# Reading a charged, two-faced epitope: substitutions in an antibody Fv against a HEPN domain protein

The target is a HEPN domain protein from Ferroglobus, and the site poses a problem of mixed chemistry. Its helices present basic residues (R62, R80, K81, R121, K126), while the loop from N73 to F78 combines acidic E75 and D77 with greasy V74, F76 and F78. A binder has to answer positive charge in one place, negative charge in another, and bury hydrophobic surface between them.

Everything said here about structure and binding comes from computation, not from measurement; whether any of these designs really binds is unknown.

The binder is an antibody Fv with a heavy chain (HC) and a light chain (LC), each numbered sequentially from its first residue.

Target sequence: MLAEEVERLRRRARSFLEAAEERLRAGSYDISCFLAEQAVQLYLKSVILEFSGEVPRTHSIRKLLSIMSNLLNVEFDFDRKELVFLEDAYIKARYLSSEYSEEDAKNAIATARRLMSVVDRARKEKS

Starting binder, both chains: VH: EVQLVESGGGLVQPGGSLRLSCAASGFNMRFFAIHWVRQAPGKGLEWVARINLFQETTRYADSVKGRFTISADTSKNTAYLQMNSLRAEDTAVYYCSRPLSPDQQVTEVWGQGTLVTVSS VL: DIQMTQSPSSLSASVGDRVTITCRASQDIDDDLAWYQQKPGKAPKLLIYSASTLPSGVPSRFSGSRSGTDFTLTISSLQPEDFATYYCQQSFDSVYTFGQGTKVEIK

Predicted starting complex, target first:
Amino acid sequence: MLAEEVERLRRRARSFLEAAEERLRAGSYDISCFLAEQAVQLYLKSVILEFSGEVPRTHSIRKLLSIMSNLLNVEFDFDRKELVFLEDAYIKARYLSSEYSEEDAKNAIATARRLMSVVDRARKEKS
Amino acid sequence: EVQLVESGGGLVQPGGSLRLSCAASGFNMRFFAIHWVRQAPGKGLEWVARINLFQETTRYADSVKGRFTISADTSKNTAYLQMNSLRAEDTAVYYCSRPLSPDQQVTEVWGQGTLVTVSS
Amino acid sequence: DIQMTQSPSSLSASVGDRVTITCRASQDIDDDLAWYQQKPGKAPKLLIYSASTLPSGVPSRFSGSRSGTDFTLTISSLQPEDFATYYCQQSFDSVYTFGQGTKVEIK
């Protein structure tokens, strides 16, 4: 039951990343960045749920990484500037249309893919 | 208890090479970044390099990029700083360090330092 | 690279004084700033991280604050053991730049 909830969140996170890639190809760069952020947020929450039994209330990627880093006892090396960019996409896409370029969407997807891949390796090694 | 011990410092001529070691105990360096920070005599702190073995990432300050290589050997739980093409301005005490908690982008555990002197 | 400019470069103060040291970043670094204390012949010691958070074991007379790209370390009542050099460091980008340092001398 907990394991099913965790896997459901992971599948949804991967689906958001796939949708971000589709939105990039369709030229919807603001939506692409938003979906990349959502993929990361859901993925991190799935790992925290797996290791702590609870889903954190925060939407901050940096705070979610901090919680997970302590749970796994693993230091992650992600560029803080890239993390802030993703966090901003969550807020800006929700309330304001922002000018996002094709390069912004490509970078957001690349960051999301890298982060999810590294975290997936960590959780498997620590499980 | 988490500890770091630097070694390998000494006197070297300009253009020469040295390899510094940072022996770690009390933790598995696969899961924590190791930093090198240096301090020239009478001067301030300068961040030099870091390595994250789990992610296989390295980063360098511009002042040493292309001349210094950071690496580690997990079987010896030891990090290294290979310093080539040394210059007088590389003269400093070299510290290795790591964060105490893995969620912080700062270092709290430091070694005692090892002196590198680059002089003719 | 992000440059960190500390001021003053040195100061003299008496035990019990309130001491303020500032650090200015050349660009926005969010709250990704730390303060370190270093005594002669010793390795640095972390005092503040995330601009204003005190690690366990750091005396409460130390505090940090942020206003935009200006960061402040405050010692509310200077003690004899606070004679040291203080450094700020940013960790916002991949190169972790230190400020030049501020030497605090006990008068």

In the starting model, HC R50 forms a salt bridge with target D77, HC F54 packs on V74, V118, R121 and A122, and LC D30 and D32 pair with R62 and R80. Each candidate below is compared with the incumbent, the best design so far.

## LC F92W

Does LC F92W improve complementarity at the interface with the target? Yes, predicted binding improves plainly, and the candidate becomes the incumbent. F92, in CDR-L3, packs on target R80 and K81. W92 keeps both and adds V84, while neighbouring LC D93 gains a salt bridge with K81. HC P102 and Q105 lose contacts in exchange. The larger aromatic surface probably suits this basic, partly greasy patch.

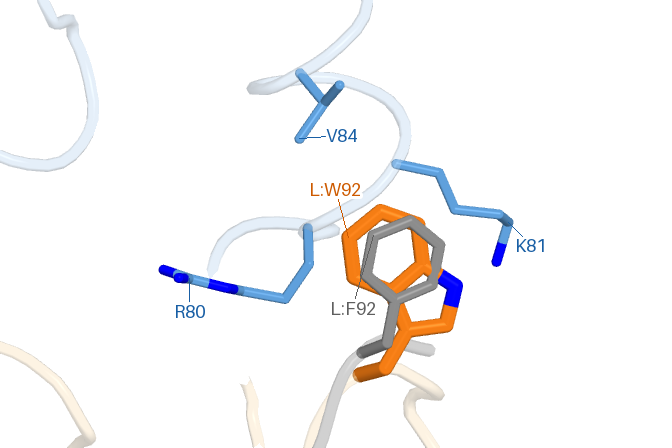
LC F92W, with the old side chain in gray, the new one in orange, and target residues R80, K81 and V84 in blue. Here and below, any dashes link polar atoms that lie close in one sampled model; the discussion ignores those that don't recur across predictions.

## HC A33N, HC Q55E, HC D103N and LC W92F

What's the likely effect of combining HC A33N, Q55E and D103N with LC W92F? Likely a large loss in binding; the incumbent stays. N33 (CDR-H1) adds side-chain contact with target E75. E55 (CDR-H2) keeps its hydrogen bond to the backbone of D77 and gains a salt bridge with R114, but loses F76. N103 (CDR-H3) gives up most of D103's contact with S66, and F92 loses R80. The four effects can't be separated, though placing acidic E55 beside acidic D77 is a plausible part of the cost.

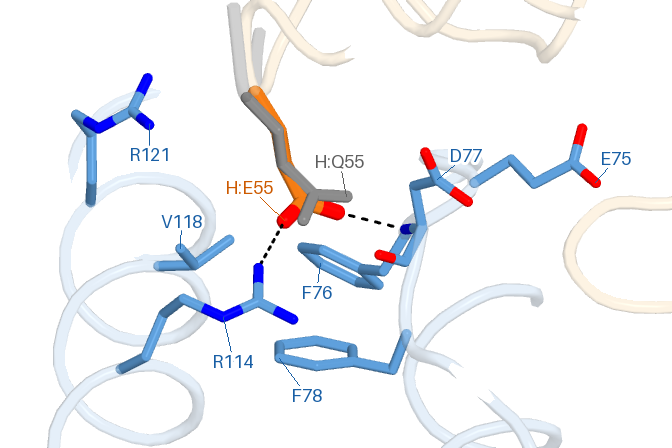
HC Q55E, with target residues E75, F76, D77, F78, R114, V118 and R121.

## HC F31E, HC A33L, HC D103M and LC D93K

After HC F31E, A33L and D103M together with LC D93K, how well does this binder bind? Probably far less well than before, so the incumbent is kept. In that incumbent, F31 packs on target V74, E125 and K126, A33 and D103 make backbone hydrogen bonds to E75 and S66, and LC D93 pairs with K81. The candidate's model is too uncertain for its new contacts to be read. One likely contributor is charge: E31 would sit near acidic E75 and E125, and K93 near basic K81. The shares of A33L and D103M remain unknown.

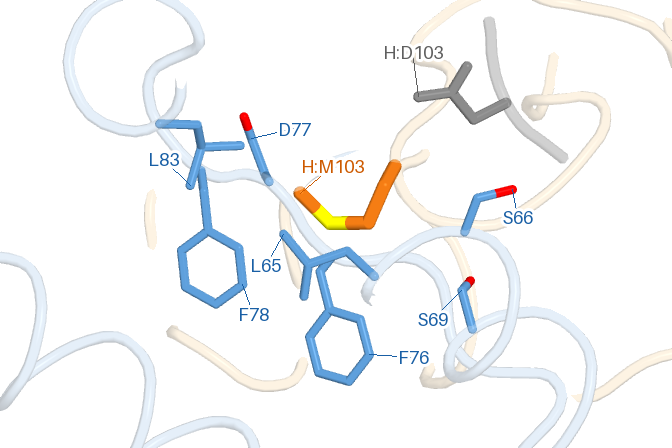
HC D103M, the variant laid onto the earlier design's pose, with target residues L65, S66, S69, F76, D77, F78 and L83.

## HC L100N

Does HC L100N strengthen or weaken the complex with the target? It is predicted to strengthen it plainly, and the candidate becomes the incumbent. Position 100 is in CDR-H3, yet neither L100 nor N100 holds a lasting contact with the target in the compared models. The contacts therefore don't explain the gain. It belongs to this substitution, since nothing else is changed, but its cause stays open.

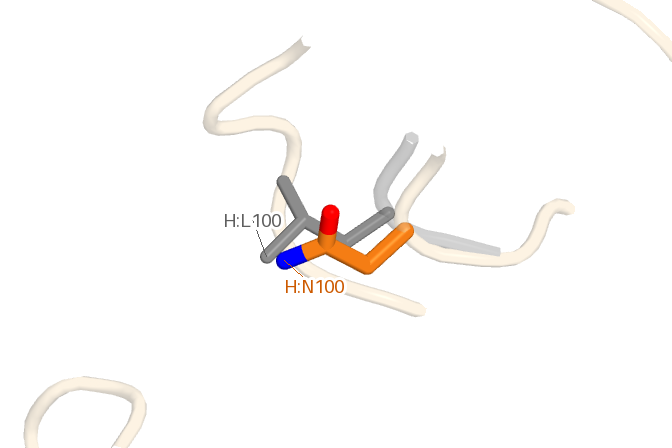
HC L100N, where no target residue is close enough to be drawn.

## HC D103H

Characterise the binding outcome of HC D103H. Predicted binding is essentially unchanged, and the incumbent stays. In this incumbent, D103 (CDR-H3) makes a backbone hydrogen bond to target S66 and a salt bridge with R80. H103 keeps the first and replaces the second with a hydrogen bond to R80. A polar link survives even without the acid's charge, which may be enough here.

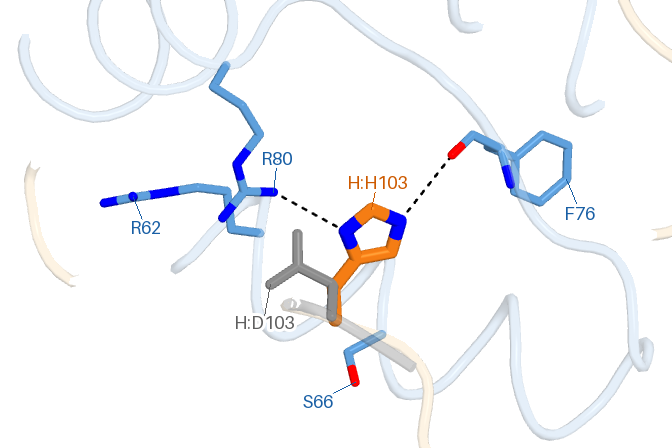
HC D103H, with target residues R62, S66, F76 and R80.

## HC Q104P

Does HC Q104P improve complementarity at the interface with the target? No, predicted binding is about the same, and the substitution isn't carried forward. Q104 (CDR-H3) is well occupied on paper: it hydrogen-bonds to target S69 and to the backbone of V74, and packs on S69 and E75. P104, which has no polar side chain, keeps no lasting contact. Those interactions apparently add little to the predicted binding.

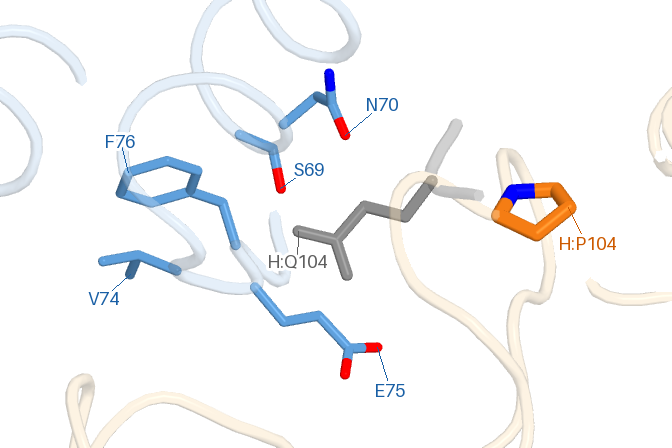
HC Q104P, with target residues S69, N70, V74, E75 and F76.

## HC D103E

What's the likely effect of HC D103E? Likely no real change; the incumbent remains. E103 keeps the salt bridge with target R80, while its backbone hydrogen bond moves from S66 to S69. The longer side chain carries the same negative charge, so it probably meets R80 in much the same way.

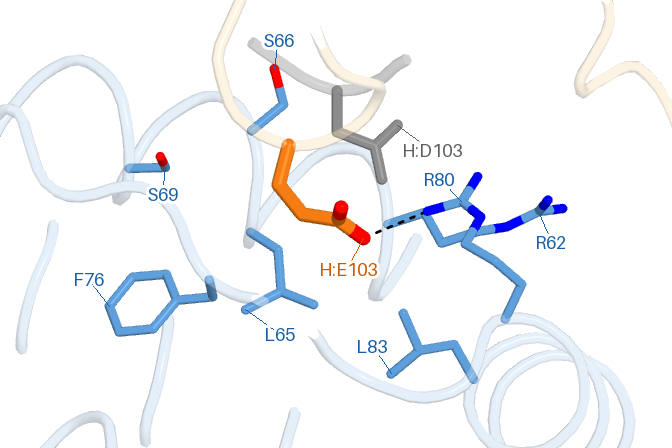
HC D103E, with target residues R62, L65, S66, S69, F76, R80 and L83.

## HC D103Q

After HC D103Q, how well does this binder bind? Probably about as well as before, and the incumbent stays. Q103 loses the salt bridge with target R80 but keeps the backbone hydrogen bond to S66. Its side chain hydrogen-bonds to S69 and to the backbone of F76, and packs on both residues. New neutral, polar contacts may offset the lost charge pair. With H, E and Q all predicted level with D, the charge at this position doesn't seem decisive.

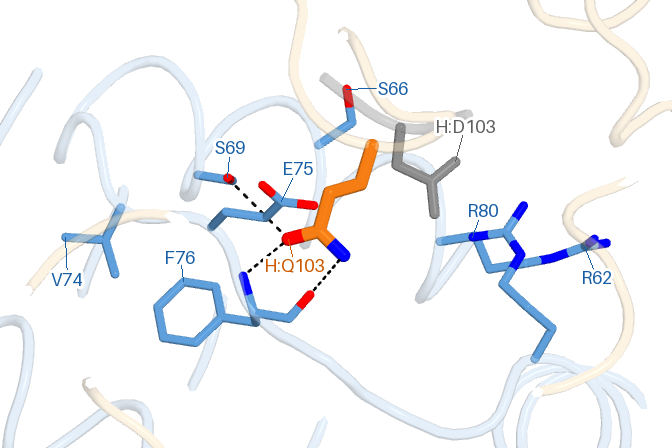
HC D103Q, with target residues R62, S66, S69, V74, E75, F76 and R80.

## HC F32V, HC Q55T, HC T57P and HC P102L

Does the set HC F32V, Q55T, T57P and P102L strengthen or weaken the complex with the target? It is predicted to weaken it plainly, so the incumbent is retained. V32 (CDR-H1) loses F32's packing on target N73. T55 (CDR-H2) still packs on F76 and D77 and reaches F78, but loses V118 and the hydrogen bond to the backbone of D77. P57 loses a slight contact with D77, while L102 (CDR-H3) gains packing on R80. The shorter T55 side chain may account for some of the loss, but the set doesn't isolate it.

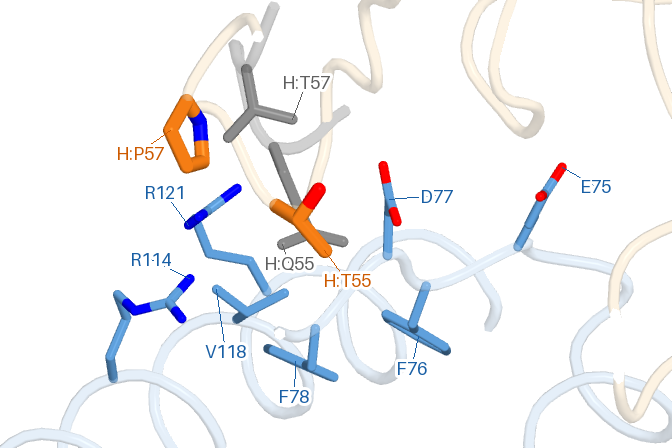
HC Q55T and T57P, with target residues E75, F76, D77, F78, R114, V118 and R121.

## HC A33N, HC S101I, HC P102K and LC I29V

Characterise the binding outcome of HC A33N, S101I and P102K with LC I29V. Predicted binding is plainly improved, and all four substitutions pass into the new incumbent. A33's backbone hydrogen bond to target E75 gives way to one from the N33 side chain to the backbone of F76. K102 hydrogen-bonds to the backbone of N70, where P102 made only slight contact with R80. I101 has only slight contact with N70 and E75, and LC position 29 (CDR-L1) has none that lasts. HC F32 and R50 gain packing on E75 and D77, while D103 loses its salt bridge with R80. New polar side chains at 33 and 102 may help, but no single substitution can be given the credit.

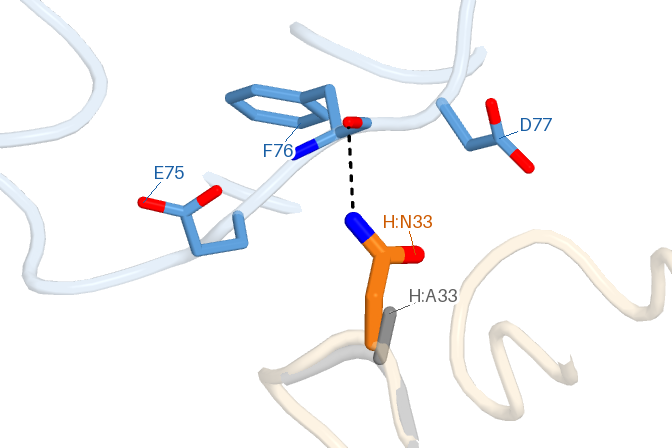
HC A33N, with target residues E75, F76 and D77.

## HC I101V

Does HC I101V improve complementarity at the interface with the target? No, predicted binding is about the same, and I101 is kept. I101 (CDR-H3) only grazes target N70 and E75, and V101 has no lasting contact. Both are greasy side chains of similar size, so a small effect is unsurprising.

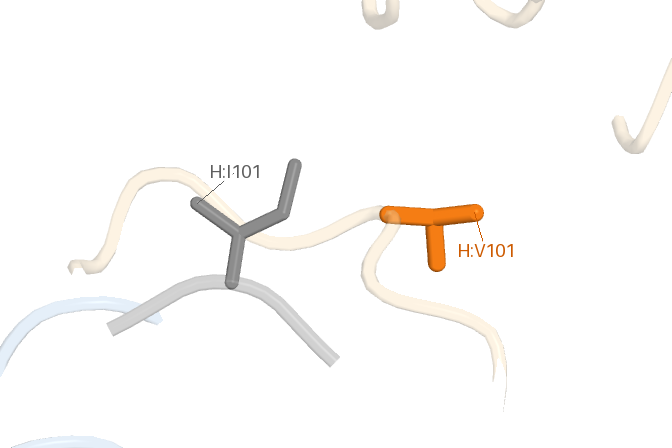
HC I101V, the old binder laid onto the new pose, where no target residue is close enough to be drawn.

## HC Q55L

What's the likely effect of HC Q55L? Likely a large loss in binding; the incumbent stays. Q55 packs on target F76, D77 and V118 and hydrogen-bonds to the backbone of D77. L55 still packs on D77 and V118 and adds F78, but that hydrogen bond is gone. Around it, N33 shifts its bonding from F76 to E75, and R50 loses its packing on D77. Leucine is close to glutamine in size but not polar, so the missing polar group is the likeliest reason.

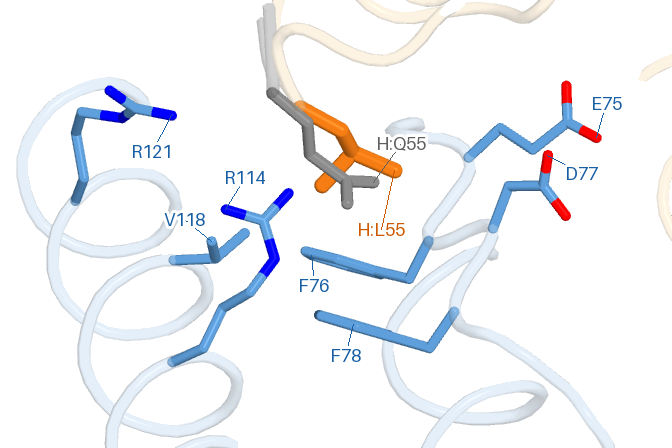
HC Q55L, with target residues E75, F76, D77, F78, R114, V118 and R121.

## HC F32M

After HC F32M, how well does this binder bind? Probably about as well as before, and F32 is kept. M32 packs on target N73 and E75 just as F32 does. Elsewhere, K102 moves close to R80, a like charge, and N52 loses its packing on D77. Another large hydrophobic side chain seems to serve here, with no special need for an aromatic ring.

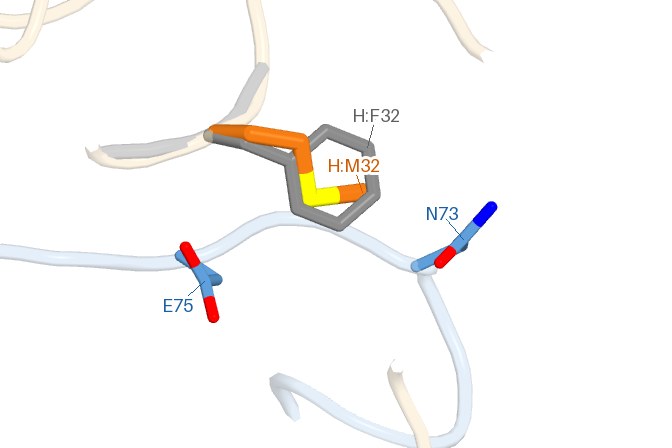
HC F32M, with target residues N73 and E75.

## HC K102H

Does HC K102H strengthen or weaken the complex with the target? It is predicted to do neither, and K102 remains. K102 hydrogen-bonds to the backbone of target N70, whereas H102 makes only slight contact with S66 and N70. N33 gains contacts with E75 as F32 loses its own, which may balance the change.

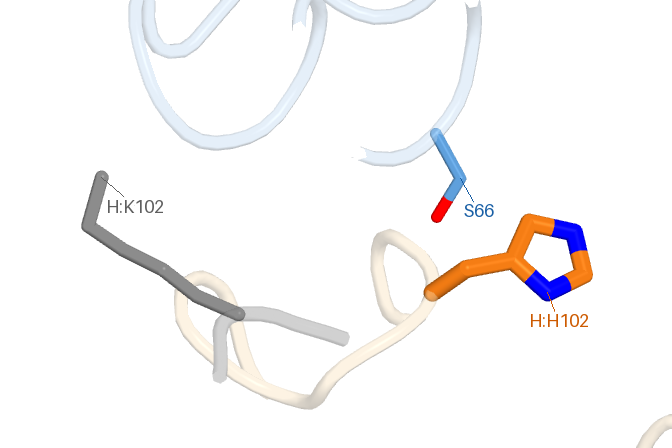
HC K102H, the old binder laid onto the new pose, with target residue S66.

## LC D30S

Characterise the binding outcome of LC D30S. Predicted binding is unchanged, and D30 is kept. D30 (CDR-L1) forms a salt bridge with target R62, and S30 replaces it with a hydrogen bond. A small polar side chain can apparently stand in for the acid.

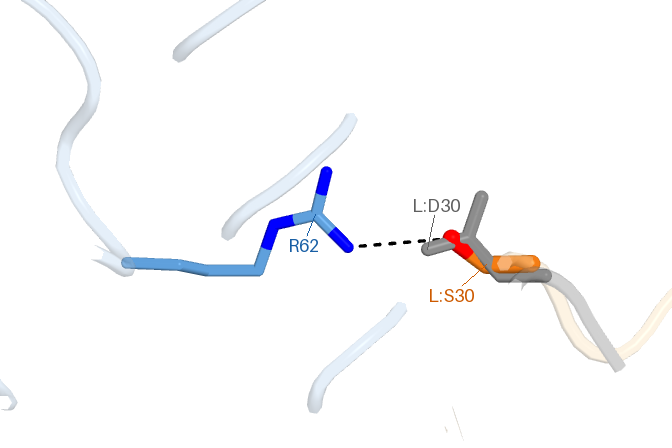
LC D30S, with target residue R62.

## The final design

The last incumbent is the overall best. It carries LC F92W and I29V with HC A33N, L100N, S101I and P102K, and is predicted to bind far better than the starting binder.

Final binder, both chains: VH: EVQLVESGGGLVQPGGSLRLSCAASGFNMRFFNIHWVRQAPGKGLEWVARINLFQETTRYADSVKGRFTISADTSKNTAYLQMNSLRAEDTAVYYCSRPNIKDQQVTEVWGQGTLVTVSS VL: DIQMTQSPSSLSASVGDRVTITCRASQDVDDDLAWYQQKPGKAPKLLIYSASTLPSGVPSRFSGSRSGTDFTLTISSLQPEDFATYYCQQSWDSVYTFGQGTKVEIK

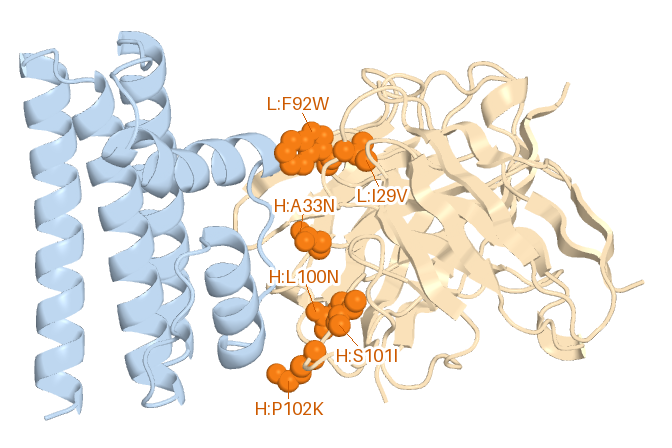
The whole final complex, with the target in pale blue, the binder in pale orange, and side chains that differ from the start as orange spheres.

## What this target wants from a binder

The predictions favor a binder that matches each patch in kind. At the acidic loop, HC R50 pairs with target D77, and HC Q55 is the most sensitive position tested. It appears to need a side chain that is both polar and neutral: L alone is predicted to be far worse, and E and T appear only in losing sets.

Against the basic helices, they favor a broad aromatic at LC 92, where W outranks F, with acidic LC D32 and D93 facing R80 and K81. LC 30 needs only a polar group, since D and S come out level. HC F54 covers V118, R121 and A122, but like R50 and D32 it is never varied, so its importance is inferred from contacts alone.

HC 32 accepts F or M. HC 103 accepts D, H, E or Q, and HC 104 even tolerates P, so these CDR-H3 positions leave room for other needs. N is favored over L at HC 100 for reasons the contacts don't reveal. N at HC 33 appears in both a losing and a winning set, so its own value is unsettled.

What to avoid, on these predictions, is replacing Q55, and probably also placing like charge against like: an acid near E75, D77 or E125, or a base near K81. The charge warning rests on combined substitutions and deserves less confidence.